# Substitutions in a nanobody modelled against YqgF

The target is the pre-16S rRNA-processing nuclease YqgF from Okeania.

Target sequence: MILGFDPGSQKCGIALMDREKKLHYHQVIESLEVVKTIKNLYQKFDIDLIVIGDQTTSKIWKQSLTKIISKTVPIIKIDERYSSLEARDRYWQMYPPQGIFRLIPLGMRIPPKPVDDIVAIILIERYLKNDSLYSRAISF

Starting nanobody, numbered sequentially along the chain: DVQLQESGGGLVQAGGSLRLSCAASGSISSFSAMGWWRQAPGKEREFVARISKSGSILLADSVKGRFTISIDSAENTLALQMNRLKPEDTAVYYCFAHRGDDYWGQGTQVTVSS

The two are predicted to dock like this:
Amino acid sequence: MILGFDPGSQKCGIALMDREKKLHYHQVIESLEVVKTIKNLYQKFDIDLIVIGDQTTSKIWKQSLTKIISKTVPIIKIDERYSSLEARDRYWQMYPPQGIFRLIPLGMRIPPKPVDDIVAIILIERYLKNDSLYSRAISF
Amino acid sequence: DVQLQESGGGLVQAGGSLRLSCAASGSISSFSAMGWWRQAPGKEREFVARISKSGSILLADSVKGRFTISIDSAENTLALQMNRLKPEDTAVYYCFAHRGDDYWGQGTQVTVSS
């Protein structure tokens, strides 16, 4: 099970996905509640990897996470460039537009809710894309 | 408490192979995860491999295709098969196990000469 984490000063995105790309959890959480939330998820699920966005605050959050997650679990930084734009598009795929939103082109739609949890999903997917390519090269 | 003892380290020429073993003082099936980290002199420790109780395996990118992690339930040991070794694989290799707390072995030296 892979934990995706998009840190922020006020709100954070959290996602939990397996290697078959099944999504088990995703939420936008207040930053003050993040440690408690991740501790609860760690107790319920076998988390063997953490992927985190490569923002400037990621070092501070990495230190906080190592206090509640086994230090044997690797934490990997993932390039999050353009992930917010990708998350906007992904929001409408996950929650198809209703009413007047159907009339607005996809590139001009703004999601009505924060998408930080979808950014966390995208971070996991970026990791898995590299692992999948590497796995095919090994099996030759 | 849990005691972990590494074995199988040593000196090997580049391109060679080594098999590390980690013996645990309790049943290996009791751990939620086991694996290996390594530390070269003057460097931060580096993740190598992890195997979970469910059988999920994670390998560091630097060792994929060369290293294999496995559990031998009959021998009650964790193994790391290291093939096509490179000088940059030179480090002290630490076995770990997780069961509520983290448990670490004392380490075994692996030296790869060119």

All structures and binding outcomes described here are computed predictions, not measurements.

## 1. Positions 57 and 98

The first design changes binder Ile57 to Arg in CDR2 and His98 to Arg in CDR3. Ile57 grazes target Arg19, while His98 hydrogen-bonds to target Tyr42 and Ser70. The modelled interaction is much weaker than for the starting nanobody, which remains the reference. No reliable pose emerges; charge repulsion at 57 or crowding at 98 could be responsible.

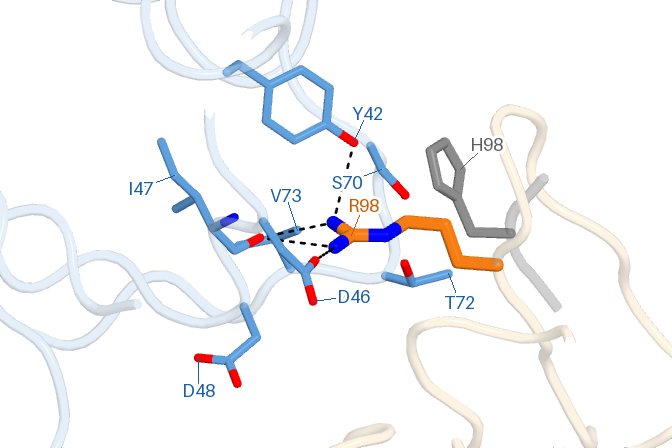
His98 to Arg near target Tyr42 and Ser70, with the old side chain gray, the new one orange and target residues blue. Throughout, dashed lines are the polar contacts of just the one model drawn; the text goes by what most predictions agree on, which may be fewer bonds.

## 2. Positions 57 and 102

Ile57 to Tyr accompanies Asp102 to Ala in CDR3. The aspartate hydrogen-bonds to target Ser70 and the Lys71 backbone, and lies against Thr72. The modelled interaction weakens. The binder cannot be placed confidently, possibly because alanine's methyl group cannot accept hydrogen bonds.

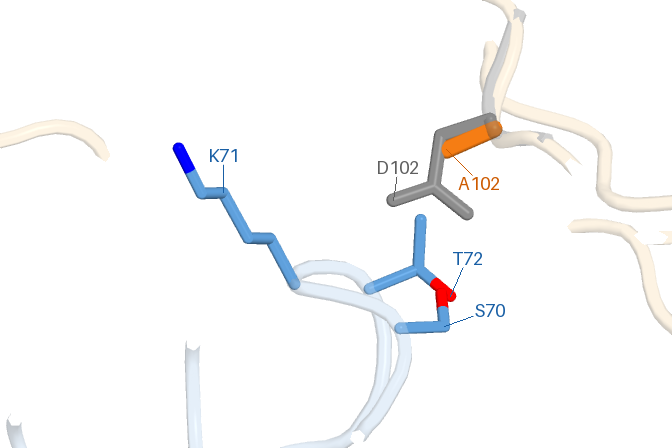
Asp102 to Ala, overlaid on the reference pose beside target Ser70, Lys71 and Thr72.

## 3. Positions 56, 58 and 100

This design combines Ser56 to Ala, Leu58 to Ile and Gly100 to Thr. In CDR2, Ser56 brushes target Arg19 and Asp48, and Leu58 rests on target Leu49 and Pro74; Gly100 in CDR3 has no consistent partner. The modelled interaction gets stronger, making this the new reference.

Ile58 now packs against target Asp48 and Leu49, Ala56 stays peripheral and Thr100 finds no partner. Binder Trp37 loses its hydrogen bond to the target Thr72 backbone. The branched isoleucine may fit better, but the contacts do not clearly explain the gain.

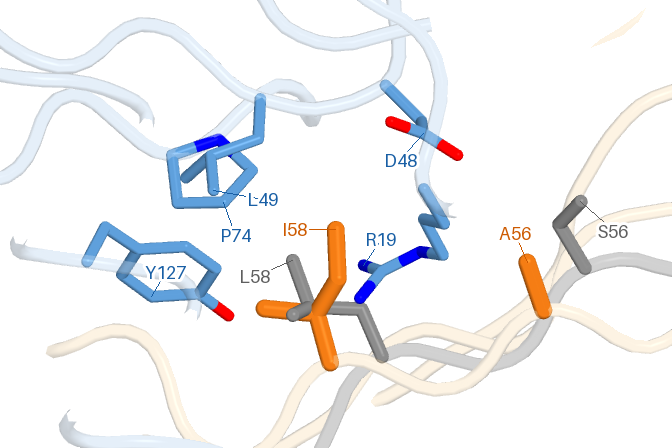
Leu58 to Ile and Ser56 to Ala near target Arg19, Asp48, Leu49 and Pro74.

## 4. Positions 32 and 96

Ser32 to Lys alters a CDR1 residue without lasting contacts, and Phe96 to Asn replaces a CDR3 ring lying on target Thr72. Together they strengthen the modelled interaction, and both are carried forward.

Asn96 still meets target Thr72, and Lys32 skims target Asp46. The binder shifts so that its Ile51 and Lys53 reach target Phe140, with Lys53 adding a backbone-to-backbone hydrogen bond. A smaller residue at 96 may permit this movement.

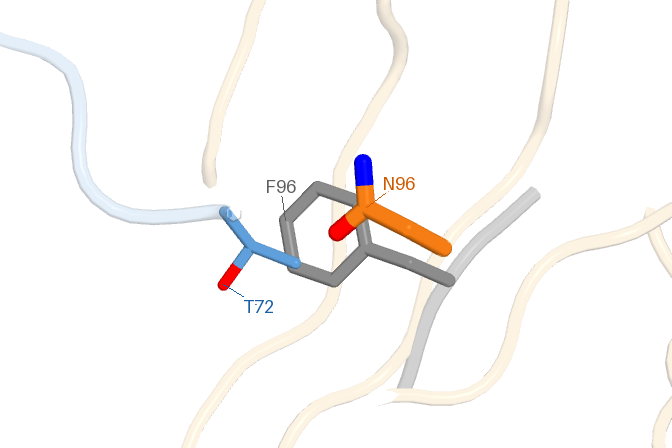
Phe96 to Asn beside target Thr72.

## 5. Positions 55 and 102

Next come Gly55 to Ala in CDR2 and Asp102 to Pro. Gly55 shares a backbone hydrogen bond with target Ala137, and Asp102 holds the target loop from Ser70 to Thr72. The modelled interaction weakens sharply, leaving no dependable pose. Proline removes the carboxylate and restricts the backbone, which may disturb CDR3.

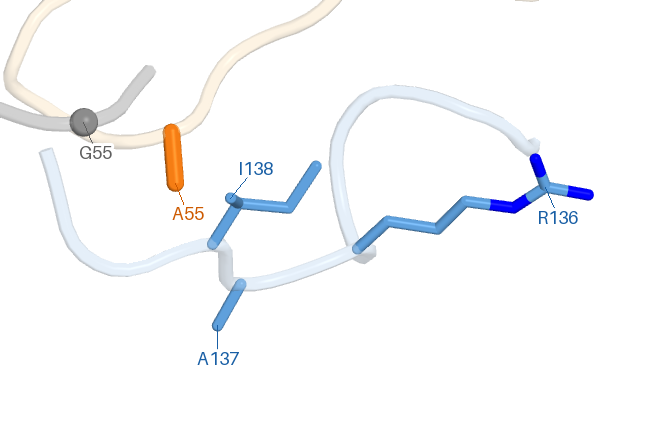
Gly55 to Ala beside target Arg136, Ala137 and Ile138.

## 6. Positions 96 and 98

Asn96 to Ser is paired with His98 to Gln. Asn96 touches target Thr72, and His98 hydrogen-bonds to target Tyr42 and Ser70. A stronger modelled interaction makes this design the reference.

Ser96 keeps the Thr72 contact. Gln98 retains the bond to Tyr42 but only packs against Ser70, and binder Arg50 loses a hydrogen bond to Thr72. The contacts therefore leave the gain unexplained, though a small residue beside a flexible amide may accommodate the target loop more easily.

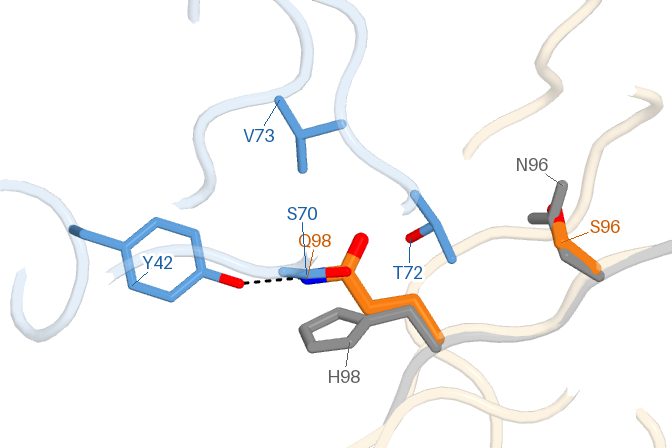
His98 to Gln and Asn96 to Ser near target Tyr42, Ser70 and Thr72.

## 7. Positions 33 and 52

Ala33 to Leu in CDR1 and Ser52 to Asn in CDR2 enlarge residues that graze target Phe140; Ser52 also brushes target Asp48. The modelled interaction becomes far weaker. No pose is trustworthy, but room near Phe140 may be limited.

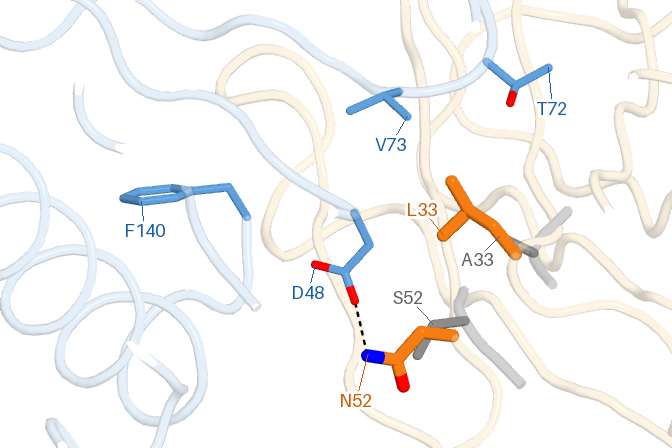
Ala33 to Leu and Ser52 to Asn near target Asp48 and Phe140.

## 8. Positions 96 and 98

Ser96 to Phe restores the original ring beside target Thr72, while Gln98 to Asp replaces the partner of target Tyr42. The result is a much weaker modelled interaction. Asp98 bonds to Thr72 instead and Phe96 packs there, while binder Ile51 and the Lys53 backbone lose their hold on target Phe140. Aspartate may be too short for Tyr42, and the ring may undo the earlier shift.

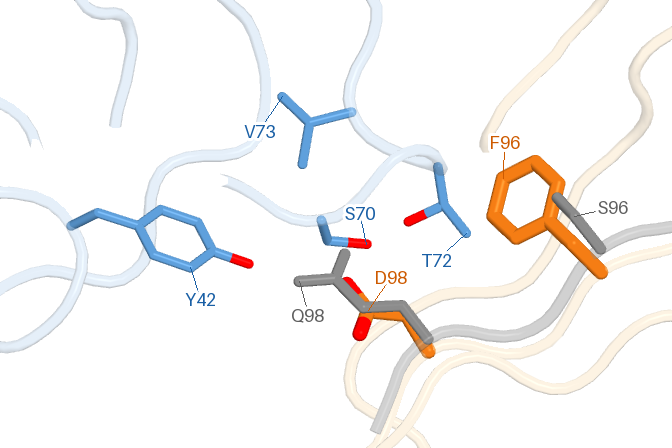
Gln98 to Asp and Ser96 to Phe near target Tyr42, Ser70 and Thr72.

## 9. Positions 56 and 99

The substitutions are Ala56 to Thr, at a faint contact with target Arg19, and Arg99 to Lys, at a CDR3 site without a regular partner. The modelled interaction is essentially unchanged, and design 6 remains the reference. Thr56 settles against Arg19 and binder Ile57 against target Ala137, apparently to little effect.

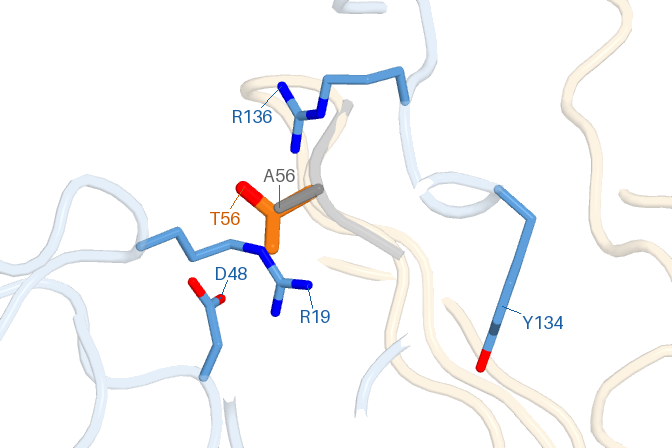
Ala56 to Thr near target Arg19 and Asp48.

## 10. Positions 28, 50 and 52

This design carries Ile28 to Val, Arg50 to Tyr and Ser52 to Asn. Ile28 in CDR1 rests on target Phe140, which Ser52 grazes. Arg50 in CDR2 forms a salt bridge with target Asp48, bonds to the backbones of target Asp48 and Thr72, and lies against Pro74. The modelled interaction weakens greatly.

Tyr50 merely packs against Asp48 and Pro74, and Val28 loses contact. Asn52 hydrogen-bonds to Asp48, but a neutral amide probably cannot replace arginine's charge.

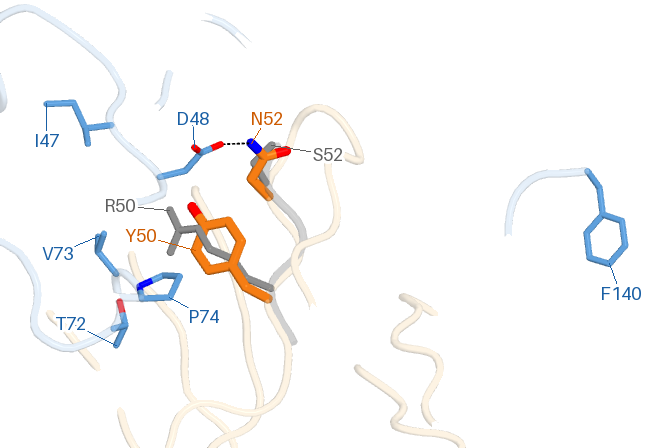
Arg50 to Tyr and Ser52 to Asn near target Asp48, Pro74 and Phe140.

## 11. Positions 52 and 102

Ser52 to Arg adds charge at a light contact with target Asp48, and Asp102 to Asn neutralizes a partner of target Ser70 and Lys71. The modelled interaction is far weaker than the reference's.

Arg52 forms salt bridges with target Asp46 and Asp48, but binder Arg50 loses its own, and contacts with target Phe140 diminish. Asn102 keeps the bond to Ser70 but not that to Lys71. The new arginine may compete with the existing one.

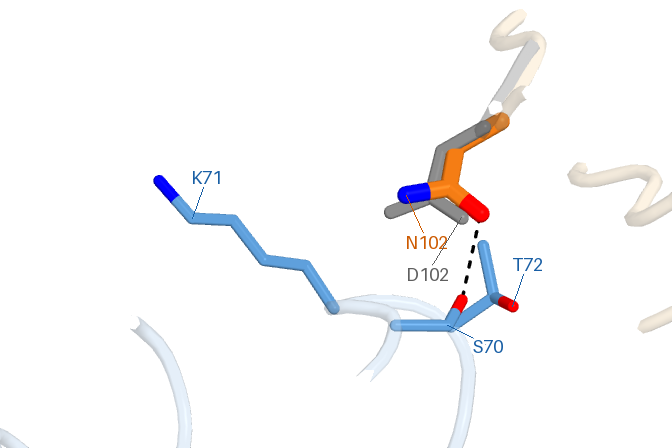
Asp102 to Asn beside target Ser70, Lys71 and Thr72.

## 12. Positions 96 and 98

Ser96 to Trp and Gln98 to Val replace polar residues that meet target Thr72 and Tyr42, respectively. The modelled interaction gets much weaker, with no credible placement. Tryptophan may crowd the target loop, and valine's side chain cannot hydrogen-bond.

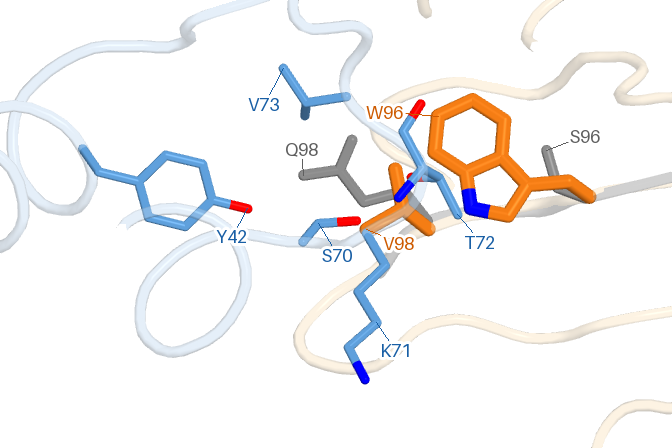
Gln98 to Val and Ser96 to Trp, overlaid on the reference pose near target Tyr42 and Thr72.

## 13. Positions 50 and 56

Arg50 to Ser shortens the partner of target Asp48, while Ala56 to Val enlarges a residue grazing target Arg19. This pair weakens the modelled interaction. Ser50 has no stable contact, and binder Ser96 leaves target Thr72. Val56 packs against Arg19 and binder Glu44 gains a salt bridge with target Lys59, but these seem not to compensate.

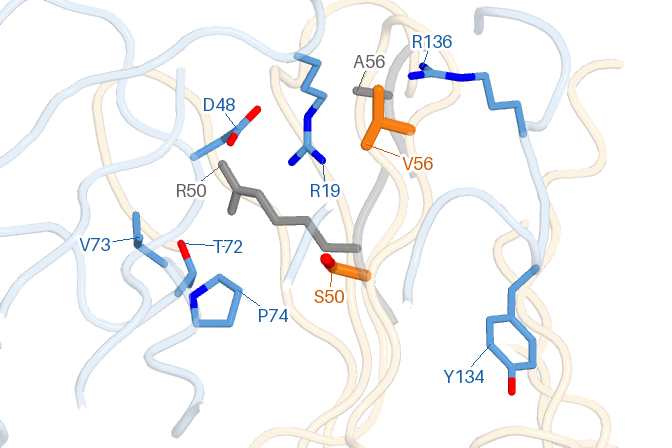
Arg50 to Ser and Ala56 to Val near target Arg19, Asp48 and Thr72.

## 14. Positions 50 and 98

Arg50 to Val and Gln98 to Leu put hydrocarbon side chains in place of those bonding to target Asp48 and Tyr42. The modelled interaction is greatly weakened and the pose uncertain, plausibly because two polar anchors disappear together.

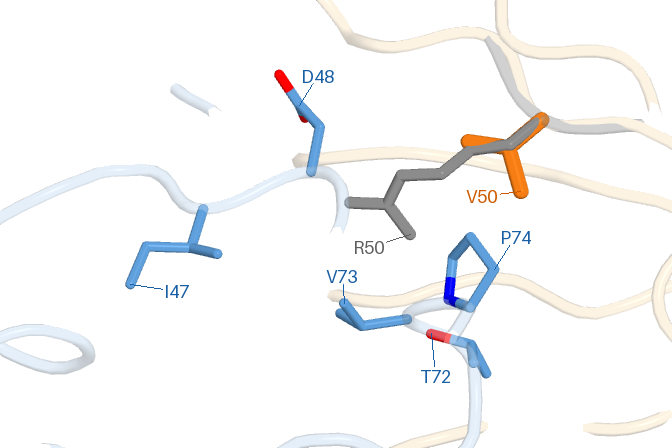
Arg50 to Val, overlaid on the reference pose near target Asp48, Thr72 and Pro74.

## 15. Positions 51 and 55

In CDR2, Ile51 to Phe changes a contact with target Phe140, and Gly55 to Thr changes the backbone partner of target Ala137. The modelled interaction holds about level, and neither substitution is kept.

Phe51 meets target Ile138 and Phe140, while Thr55 hydrogen-bonds to target Met1, Arg19 and Asp48. Binder Ser52 and Ser54 also bond to Asp48. Loss of the backbone bonds to Ala137 and Phe140 may offset these gains.

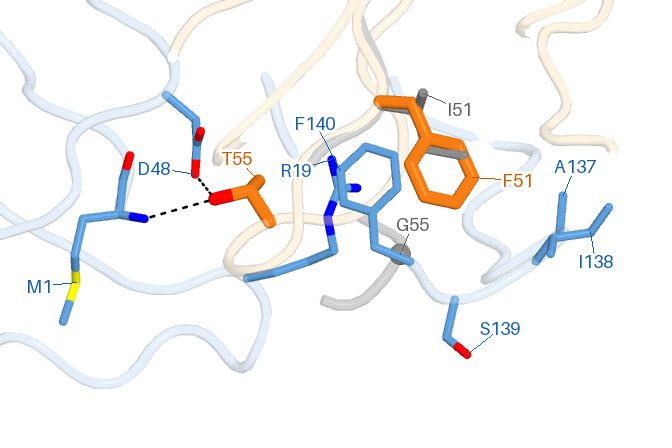
Gly55 to Thr and Ile51 to Phe near target Asp48, Ile138 and Phe140, with the reference binder overlaid on the new pose.

## 16. Positions 33 and 56

Ala33 to Leu and Ala56 to Val add bulk at glancing contacts with target Phe140 and Arg19. A far weaker modelled interaction follows, without a reliable pose. Leu33 is the likelier cause, since it also appears in design 7 and Val56 is accommodated in design 13.

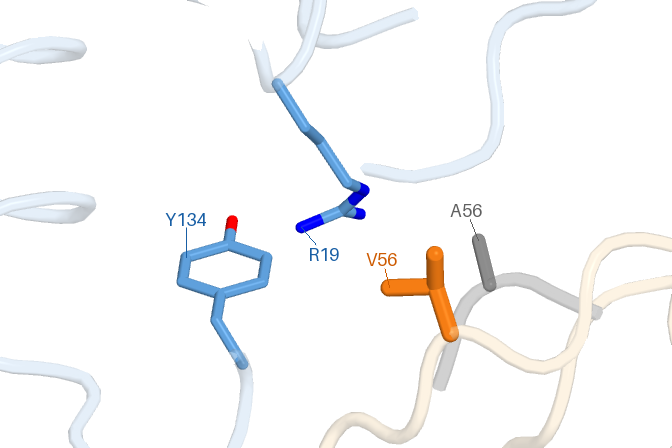
Ala56 to Val near target Arg19 and Tyr134.

## 17. Positions 31 and 50

Phe31 to Arg alters a CDR1 residue skimming target Phe140, and Arg50 to Lys conserves the charge facing target Asp48. The modelled interaction weakens markedly.

The binder shifts, Arg31 finds no partner and Lys53 leaves target Phe140. Lys50 retains target Pro74 and the Asp48 backbone, but neither the salt bridge nor the Thr72 bond. Arginine's broad guanidinium group may therefore matter beyond its charge.

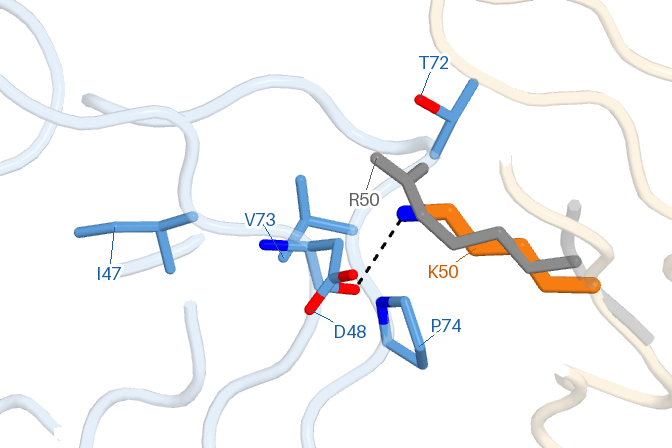
Arg50 to Lys near target Asp48, Thr72 and Pro74.

## What the predictions favor

Design 6 is the best overall, with a much stronger modelled interaction than the start and a moderately confident interface. It carries Ser32 to Lys, Ser56 to Ala, Leu58 to Ile, Phe96 to Ser, His98 to Gln and Gly100 to Thr.

Final sequence: DVQLQESGGGLVQAGGSLRLSCAASGSISSFKAMGWWRQAPGKEREFVARISKSGAIILADSVKGRFTISIDSAENTLALQMNRLKPEDTAVYYCSAQRTDDYWGQGTQVTVSS

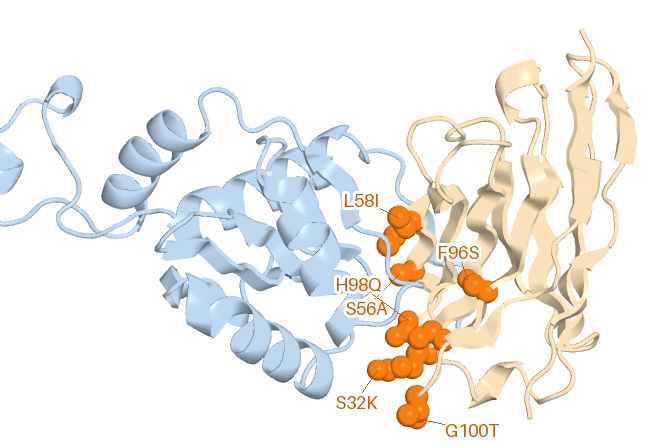
The final complex, with the target pale blue, the binder pale orange and substituted side chains as orange spheres.

Because no substitution is tested alone, preferences at single positions are inferences. The predictions favor three polar anchors on the binder: Arg50 for target Asp48, a hydrogen-bonding residue such as Gln98 for target Tyr42, and Asp102 for the target loop from Ser70 to Thr72. A small polar residue suits binder position 96. Framework Trp37, Phe47 and Trp104 supply aromatic packing around target Thr72 and Pro74, while binder Lys64 pairs with target Asp131. Binder Ile28, Ile51 and Ile71 pack around target Phe140, and the backbones of binder Lys53 and Gly55 hold that same terminal segment.

Binder positions 51, 55, 56 and 99 tolerate some variation. The predictions disfavor replacing Arg50 or Asp102, enlarging residues 33 or 52, placing an aromatic ring at 96, or putting a charged or aliphatic side chain at 98.